Tuning an antibody Fv against a MoaD/ThiS family protein

The site on this MoaD/ThiS family protein from Tissierellia posed a problem of mixed chemistry. Arginines and acidic residues lay close together, with hydrophobic strand residues and a loop phenylalanine among them, so a side chain that suited one neighbour could easily conflict with the next. All structures and binding effects described here were computed, and none was measured in a laboratory.

Target sequence: MIKTKVRFASYLQEITGAWEEAWQISDGSNIYELIDKLIACYGKKLEDAIYGEDGEQRPGLRILLNGRDIRFLDDEKLVLSNGDIVLILPVLAGG

Starting Fv: VH: EVKLEESGGGLVQPGGSMKLSCAASGFIFSDFVMDWVRQSPEKGLEWVAEIGVKNENYAIHYAESVKGRFTVSRDDSKSSVYLQMNSLRAEDTGIYYCSGLDGLYWGQGTLVTVSA VL: QVVLTQSPGIMSASPGEKVTITCSASSSVKDIYWFQQKPGTSPKLWIYSTSNLESGVPARFRGSGSGTSYSLTISRMEAEDAATYYCQQYSNNQFTFGGGTKLEIK

Backbone model:
């Protein structure tokens, strides 16, 4: 088991009730598996905040692993390690 | 509103030194990898350096062209990233930008001119 | 180190023309990112992960490619598209940029 921290910015805190949570996840899990567990825990409100109707991550939503947008990371680097910090952050267009 | 504001540029002689600063606001600065990127008419955009976050021990990487001469640092308590430039050369002339969130946020840039 | 070579360096297009800008990598890369920059302004992230338009980017833009060969296409040139476009990649803890393509309106 590895321990990670998940941080929720802006209006996401209203869905989760917390700014930061500790999560334990199996060794070898990637960030998308962690997001699936978060959605299983918090339900459709969180799913709708992250994904659009087309099932794609919303353009105005960023997911950072240790301060880097996961869209820049190779698949190997999406595998979570103990002590990783995941930030889910809405970014408004034009801001 | 996210803002990045570079400062510290100016005219300097070859072999000289200069320190650039970038002040950030509108986001939790300590959560983001920060980068320096420079621009000149001859080379266009050129990545210079990056500095990571605390839980990665502020991991630092440099472009080969500046290794040994430039030092990047950050002060999370001041929401600032810095670039110490030593042994400056004419080819270091350009506009220096700080950048965050992997190129989503950019400052206005500060001009560095290295000329005799 | 991966070298990105953009072609052409400068081009002009009339309103309504299709525009294609290429970015060639010296070795295979996962993805290419495109930035738009207008005179006197900072670069803007335009296309991420090869083919995805950043928020606010007009639908006439398209990114494509894989391996060592990538392109940015504008289906119908508009005056506001005149800018310099840079491709970029991240690998081995380094960003590298192409040399830029200056796109002018006729």
């Amino acid at each position: 088991m590895i321990k990670t921290k998940v941080r929720f910015a802006s209006y996401l805190q209203e869905i989760t009730g917390a700014w930061e949570e500790a999560w334990q996840i199996s060794d070898g899990s990637n960030i998308y598996e962690l997001i699936d567990k978060l959605i299983a825990c918090y339900g459709k409100k969180l799913e709708d905040a992250i994904y659009g109707e087309d099932g794609e991550q919303r353009p105005g939503l960023r997911i950072l692993l240790n301060g880097r947008d996961i869209r820049f990371l190779d698949d190997e680097k999406l595998v979570l390690s103990n002590g990783d910090i995941v930030l889910i952050l809405p970014v408004l267009a034009g801001g | 509103e996210v803002k990045l504001e570079e400062s510290g540029g100016g005219l300097v002689q070859p072999g000289g030194s200069m320190k650039l600063s970038c002040a950030a606001s509108g986001f939790i600065f300590s959560d983001f990898v920060m980068d320096w990127v420079r621009q000149s008419p001859e080379k266009g955009l050129e990545w210079v350096a990056e500095i990571g976050v605390k839980n990665e021990n502020y991991a630092i990487h440099y472009a080969e062209s500046v290794k040994g001469r430039f030092t990047v640092s950050r002060d999370d308590s001041k929401s600032s990233v810095y670039l110490q430039m030593n042994s400056l050369r004419a080819e270091d002339t350009g506009i220096y930008y700080c950048s965050g969130l992997d190129g989503l946020y950019w400052g206005q840039g500060t001009l560095v001119t290295v000329s005799a | 180190q991966v070298v990105l070579t953009q072609s052409p360096g400068i081009m002009s297009a009339s309103p309504g023309e299709k525009v294609t800008i290429t970015c060639s990598a010296s070795s295979s890369v996962k993805d290419i990112y495109w930035f738009q920059q207008k005179p006197g302004t900072s670069p803007k992230l335009w296309i991420y992960s090869t083919s995805n338009l950043e928020s606010g980017v007009p639908a006439r833009f398209r990114g494509s490619g894989s391996g060592t060969s990538y392109s940015l296409t504008i289906s119908r040139m508009e005056a506001e598209d005149a800018a310099t476009y840079y491709c970029q990649q991240y690998s081995n803890n380094q960003f590298t940029f192409g040399g830029g393509t200056k796109l002018e309106i006729k």

Numbering is sequential along each chain. Binder residues are labelled heavy-chain or light-chain, and residues without such a label belong to the target. Each trial was compared with the working design, the best one up to that point, beginning with the starting Fv.

1. Predicted effect on affinity of heavy-chain V53A/light-chain S55H: strongly detrimental. Heavy-chain V53, in CDR-H2, had rested against N66, while light-chain S55, in CDR-L2, had no stable contact. The variant could not be placed reliably on the target, so its contacts were unknown. Shortening the valine may have removed useful packing, but the two substitutions could not be separated, and neither was kept.

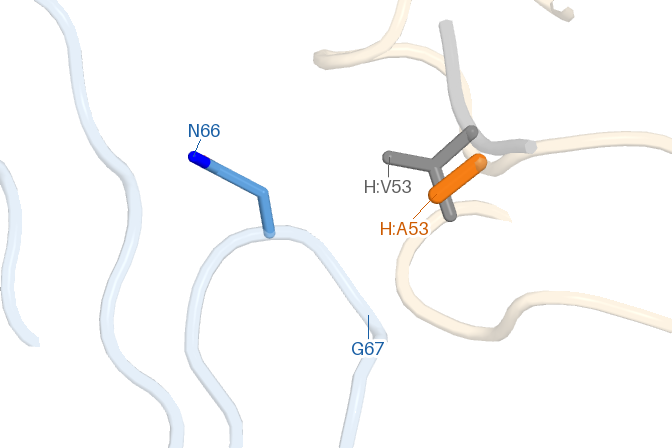
Heavy-chain V53A near target N66 and G67, with the old side chain gray, the new one orange and target residues blue. Only one of the repeated predictions is pictured each time, with dashes for its possible hydrogen bonds; the description keeps to bonds found in a majority of the models.

2. Heavy-chain L104D/light-chain D31K gave a predicted better binder, which became the working design. In CDR-H3, the leucine had only grazed R62 and V91, whereas the aspartate formed a salt bridge with R62, despite lying near the negative D69. In CDR-L1, light-chain D31 had made no lasting contact, and the lysine took over a hydrogen bond to the L73 backbone from light-chain K30, which now paired with E76. Light-chain L45 and S49 picked up contacts with F72 and the R71 backbone respectively, while heavy-chain E56 lost its hydrogen bond to N66. Both new charges plausibly suited their surroundings, though this trial could not divide the credit.

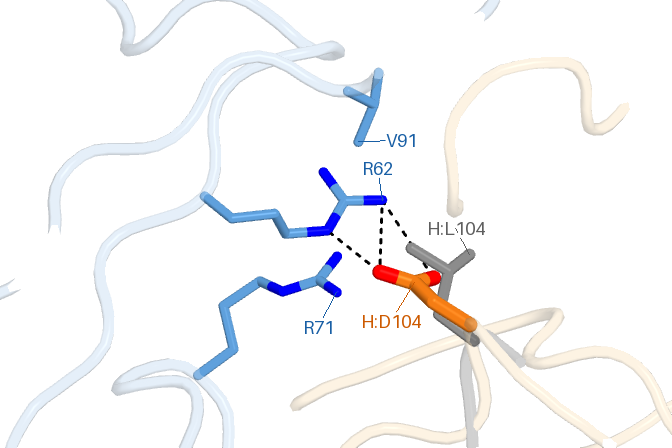
Heavy-chain L104D with target R62, R71 and V91.

3. According to the prediction, the heavy-chain V53T variant bound worse than the working design and was dropped. Threonine is about the size of valine but swaps a methyl for a hydroxyl, and the packing against N66 faded to a glancing touch on N66 and G67. Heavy-chain E56 regained its hydrogen bond to N66, evidently without compensating. The position seemed to prefer a compact nonpolar side chain.

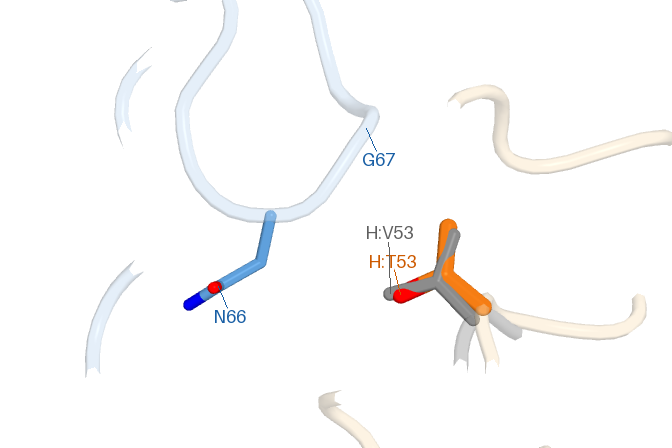
Heavy-chain V53T with target N66 and G67.

4. The computed effect of heavy-chain L101N on affinity was detrimental, and the leucine stayed. This CDR-H3 residue had no persistent target contact in the working design, although it had touched L64 in the starting Fv. Asparagine added a hydrogen bond to D69, so the contacts alone did not explain the decline. The cost of stripping water from an amide may have outweighed the bond.

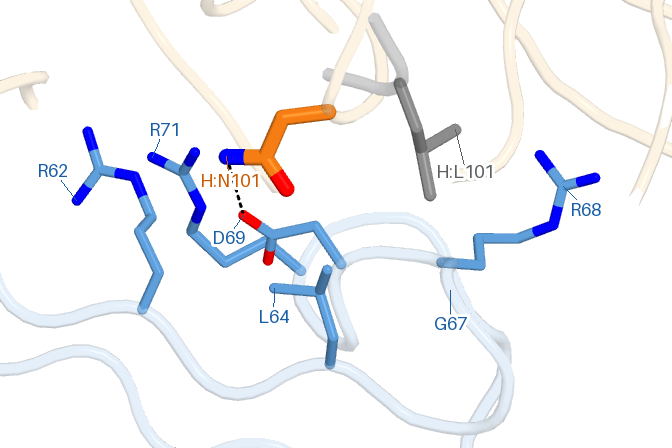
Heavy-chain L101N with target R62, L64, G67, R68, D69 and R71.

5. With heavy-chain L101F/light-chain Y48N, the Fv was expected to be a much poorer binder, so both were discarded. The phenylalanine reached V91 where leucine had no regular partner, and the asparagine at framework position 48 still lay against R71, as the tyrosine had. Light-chain K31 gained a hydrogen bond to the R71 backbone, but light-chain S49 lost its own. Heavy-chain N55 also let go of the G83 backbone, and light-chain L45 left F72. Extra bulk in CDR-H3 or the missing aromatic ring beside R71 could have been responsible.

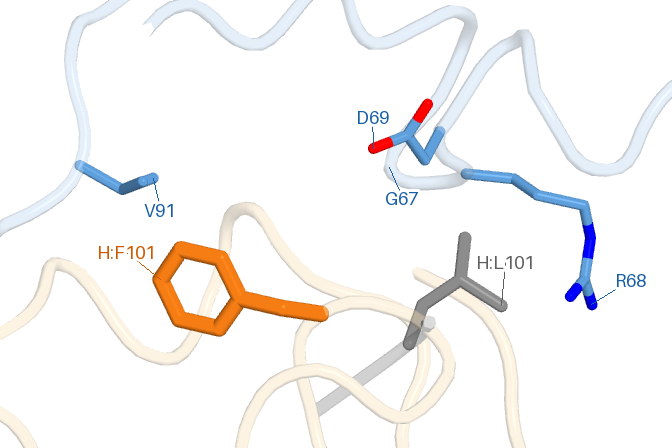
Heavy-chain L101F with target G67, R68, D69 and V91.

6. The light-chain Y90R variant was predicted to bind better and replaced the working design. The CDR-L3 tyrosine had packed against R68. The arginine lay against F72 instead, and heavy-chain F32 gained contact with L89. Arginine's long, flat-ended side chain suits an aromatic ring, which may have outweighed the positive charge it brought close to R68.

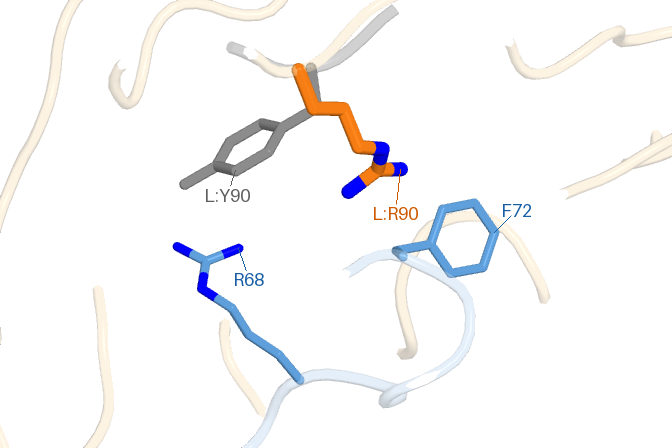
Light-chain Y90R with target R68 and F72.

7. Modelled effect on affinity of heavy-chain L101N in this new background: detrimental again. Here the leucine had been packed against R62 and L64, and asparagine traded those contacts for packing and a hydrogen bond with D69. Heavy-chain D102 lost its packing on D69, and light-chain Y33 its hydrogen bond to the R71 backbone. Light-chain R90 was no longer close to R68, but any relief was insufficient. Leucine was retained, and the repeated result suggested that nonpolar bulk was worth more here than a polar bond.

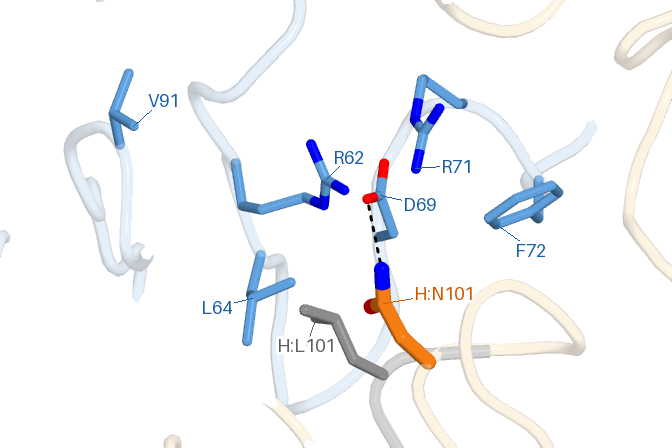
Heavy-chain L101N with target R62, L64, D69, R71, F72 and V91.

8. Heavy-chain L101N/light-chain K31D made a far poorer binder in the prediction and was rejected. The asparagine again left R62 and L64 for D69. At light-chain position 31, the hydrogen bond to the L73 backbone disappeared and the aspartate sat near the like-charged D74. Heavy-chain F32 also lost L89, although light-chain Y48 gained F72. The drop exceeded that from the asparagine alone in trial 7, which suggested that an acid was unwelcome beside this acidic stretch of the target.

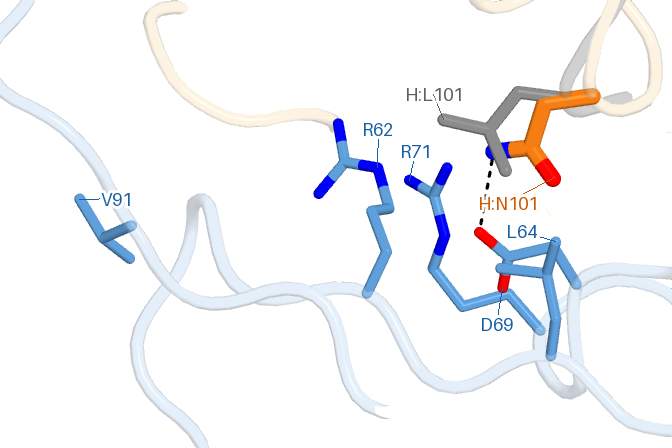
Heavy-chain L101N with target R62, L64, D69, R71 and V91.

9. According to the calculation, heavy-chain D102P bound better, and it was carried forward. This CDR-H3 aspartate had made a salt bridge with R68, hydrogen-bonded to the D69 backbone and packed against D69 and F72. Proline kept only the F72 contact. However, heavy-chain E56 took up a salt bridge with R68, heavy-chain D104 settled against V91, and light-chain R90 no longer crowded R68. Proline restricts the backbone, so it may have held the loop in a shape that served its neighbours.

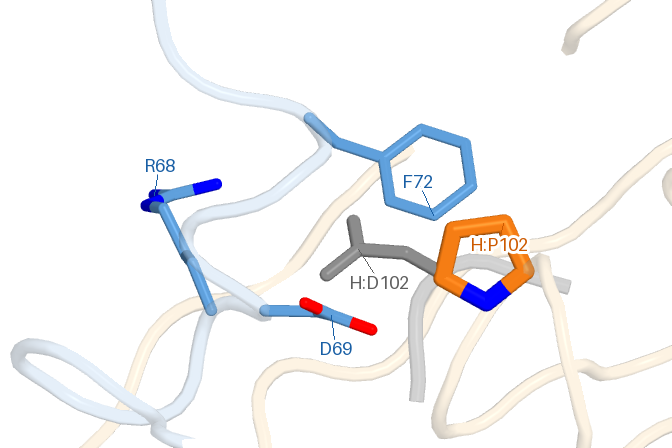
Heavy-chain D102P with target R68, D69 and F72.

10. No effect on affinity was expected from light-chain N93E, and the working design stood. The CDR-L3 asparagine had no consistent partner, while glutamate formed a salt bridge with K77. That pair lay outside the main site, where competition from water probably left it little net value.

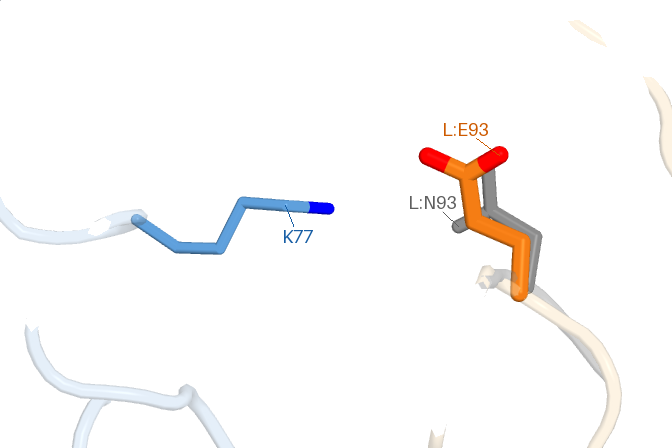
Light-chain N93E with target K77.

11. Heavy-chain D104L gave a much poorer predicted binder and was not kept. By now the aspartate bridged both R62 and R71 and touched V91, whereas leucine merely leaned on R62. Removing the charge near D69 did not make up for this. The reversal isolated one half of trial 2 and supported the idea that these arginines needed an acidic partner.

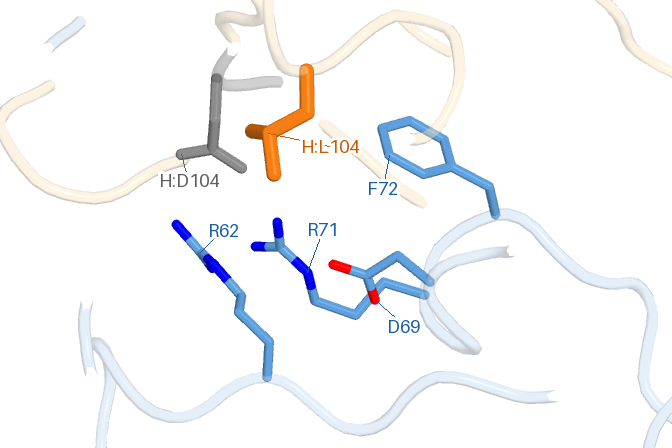
Heavy-chain D104L with target R62, D69, R71 and F72, the old binder overlaid on the new pose.

12. The heavy-chain P102Y variant was computed to bind far worse, so proline remained. Tyrosine preserved the F72 contact and added packing and a hydrogen bond with R68. New backbone hydrogen bonds also linked heavy-chain V2 to A93 and G95, and heavy-chain Y105 to L92, all in the target's C-terminal tail. Heavy-chain D104 lost V91. The added contacts did not account for the outcome, though a large ring replacing proline may have disturbed the loop.

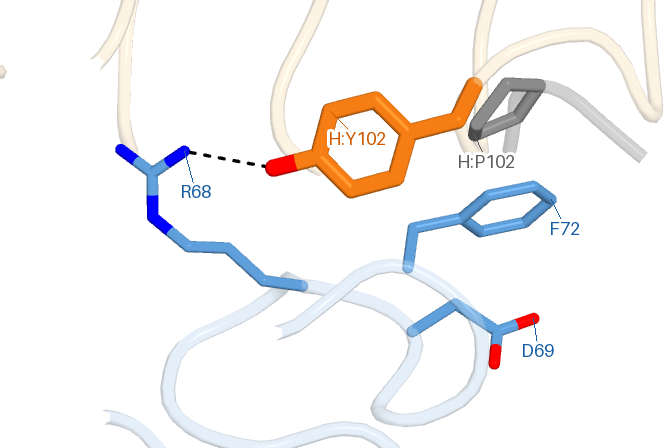
Heavy-chain P102Y with target R68, D69 and F72.

13. Expected effect on affinity of heavy-chain V53Y/light-chain Y48L: severely detrimental, and neither was adopted. The original residues had packed against N66 and R71 respectively, but the variant had no trustworthy pose from which to read contacts. Tyrosine may have been too large at heavy-chain 53, or leucine a poor substitute for the ring at light-chain 48.

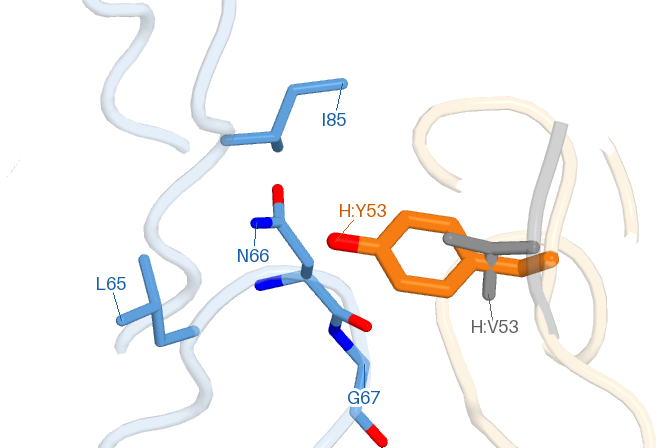
Heavy-chain V53Y with target L65, N66, G67 and I85, the variant overlaid on the earlier design's pose.

14. With heavy-chain N55L, the prediction was for a far poorer binder, and the asparagine stayed. In CDR-H2 it had hydrogen-bonded to N66 and the G83 backbone while packing against I85. Leucine touched N66 and I85 but could make neither bond. Heavy-chain V53 and E56 both came off N66, and light-chain Y33 lost its bond to the R71 backbone, with only a light-chain S55 contact to P59 gained. The amide appeared to anchor this loop.

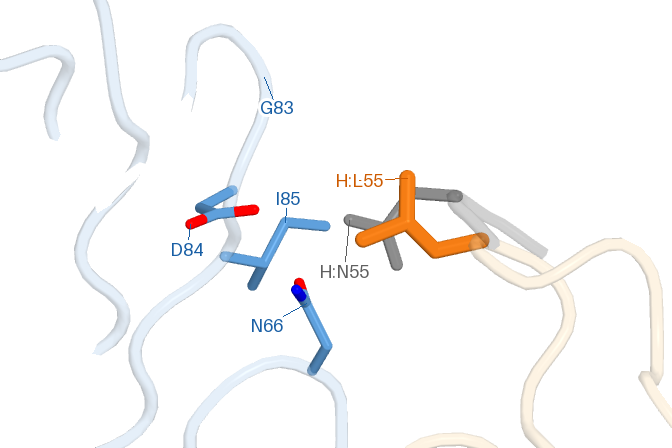
Heavy-chain N55L with target N66, G83, D84 and I85.

15. By the prediction, the heavy-chain P102K/light-chain S55A variant bound far worse and was set aside. Lysine still packed against F72, and alanine made firmer contact with P59 than serine had. Heavy-chain D104 again lost V91, as it had with tyrosine at position 102. That fitted a structural role for proline, although the alanine could not be cleared of blame.

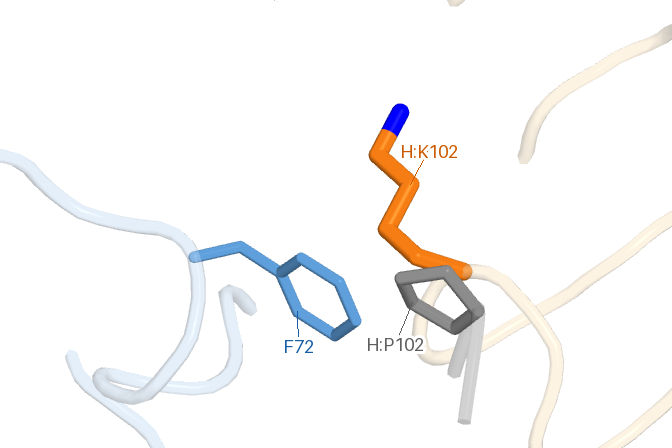
Heavy-chain P102K with target F72.

The best design overall came from trial 9 and carried heavy-chain D102P/L104D and light-chain D31K/Y90R. It was predicted to bind far better than the starting Fv, with a confidently modelled interface.

Final Fv: VH: EVKLEESGGGLVQPGGSMKLSCAASGFIFSDFVMDWVRQSPEKGLEWVAEIGVKNENYAIHYAESVKGRFTVSRDDSKSSVYLQMNSLRAEDTGIYYCSGLPGDYWGQGTLVTVSA VL: QVVLTQSPGIMSASPGEKVTITCSASSSVKKIYWFQQKPGTSPKLWIYSTSNLESGVPARFRGSGSGTSYSLTISRMEAEDAATYYCQQRSNNQFTFGGGTKLEIK

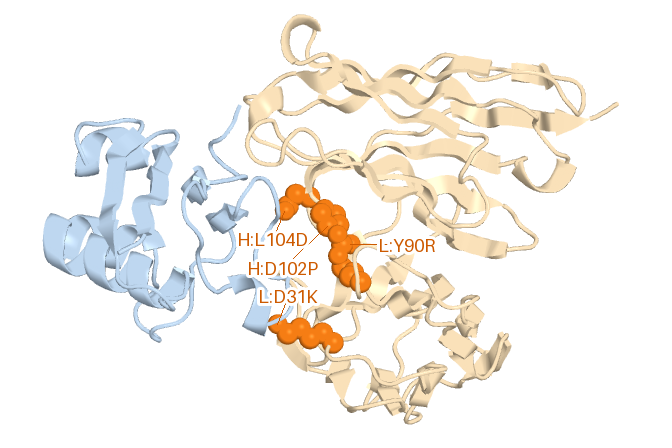
The whole final complex, with the target pale blue, the binder pale orange and side chains that differ from the start shown as orange spheres.

The predictions favored matching charge locally. An acid at heavy-chain 104 served R62 and R71 alongside light-chain E54, while lysine at light-chain 31 met the L73 backbone and D75. Heavy-chain E50 and E56 paired with R68, and heavy-chain D31 with R7, though those positions were never varied. Around F72, the preferred residues were proline at heavy-chain 102 and arginine at light-chain 90. The N66 region favored valine at heavy-chain 53 and a hydrogen-bonding asparagine at heavy-chain 55, and leucine at heavy-chain 101 suited L64. Tyrosine at light-chain 48 looked worth keeping against R71, although it was only replaced in paired substitutions.

The predictions argued against an acid at light-chain 31, polar replacements at heavy-chain 53 or 101, leucine at heavy-chain 55 or 104, and large side chains at heavy-chain 102. An added hydrogen bond or an outlying salt bridge was not enough by itself to improve predicted binding.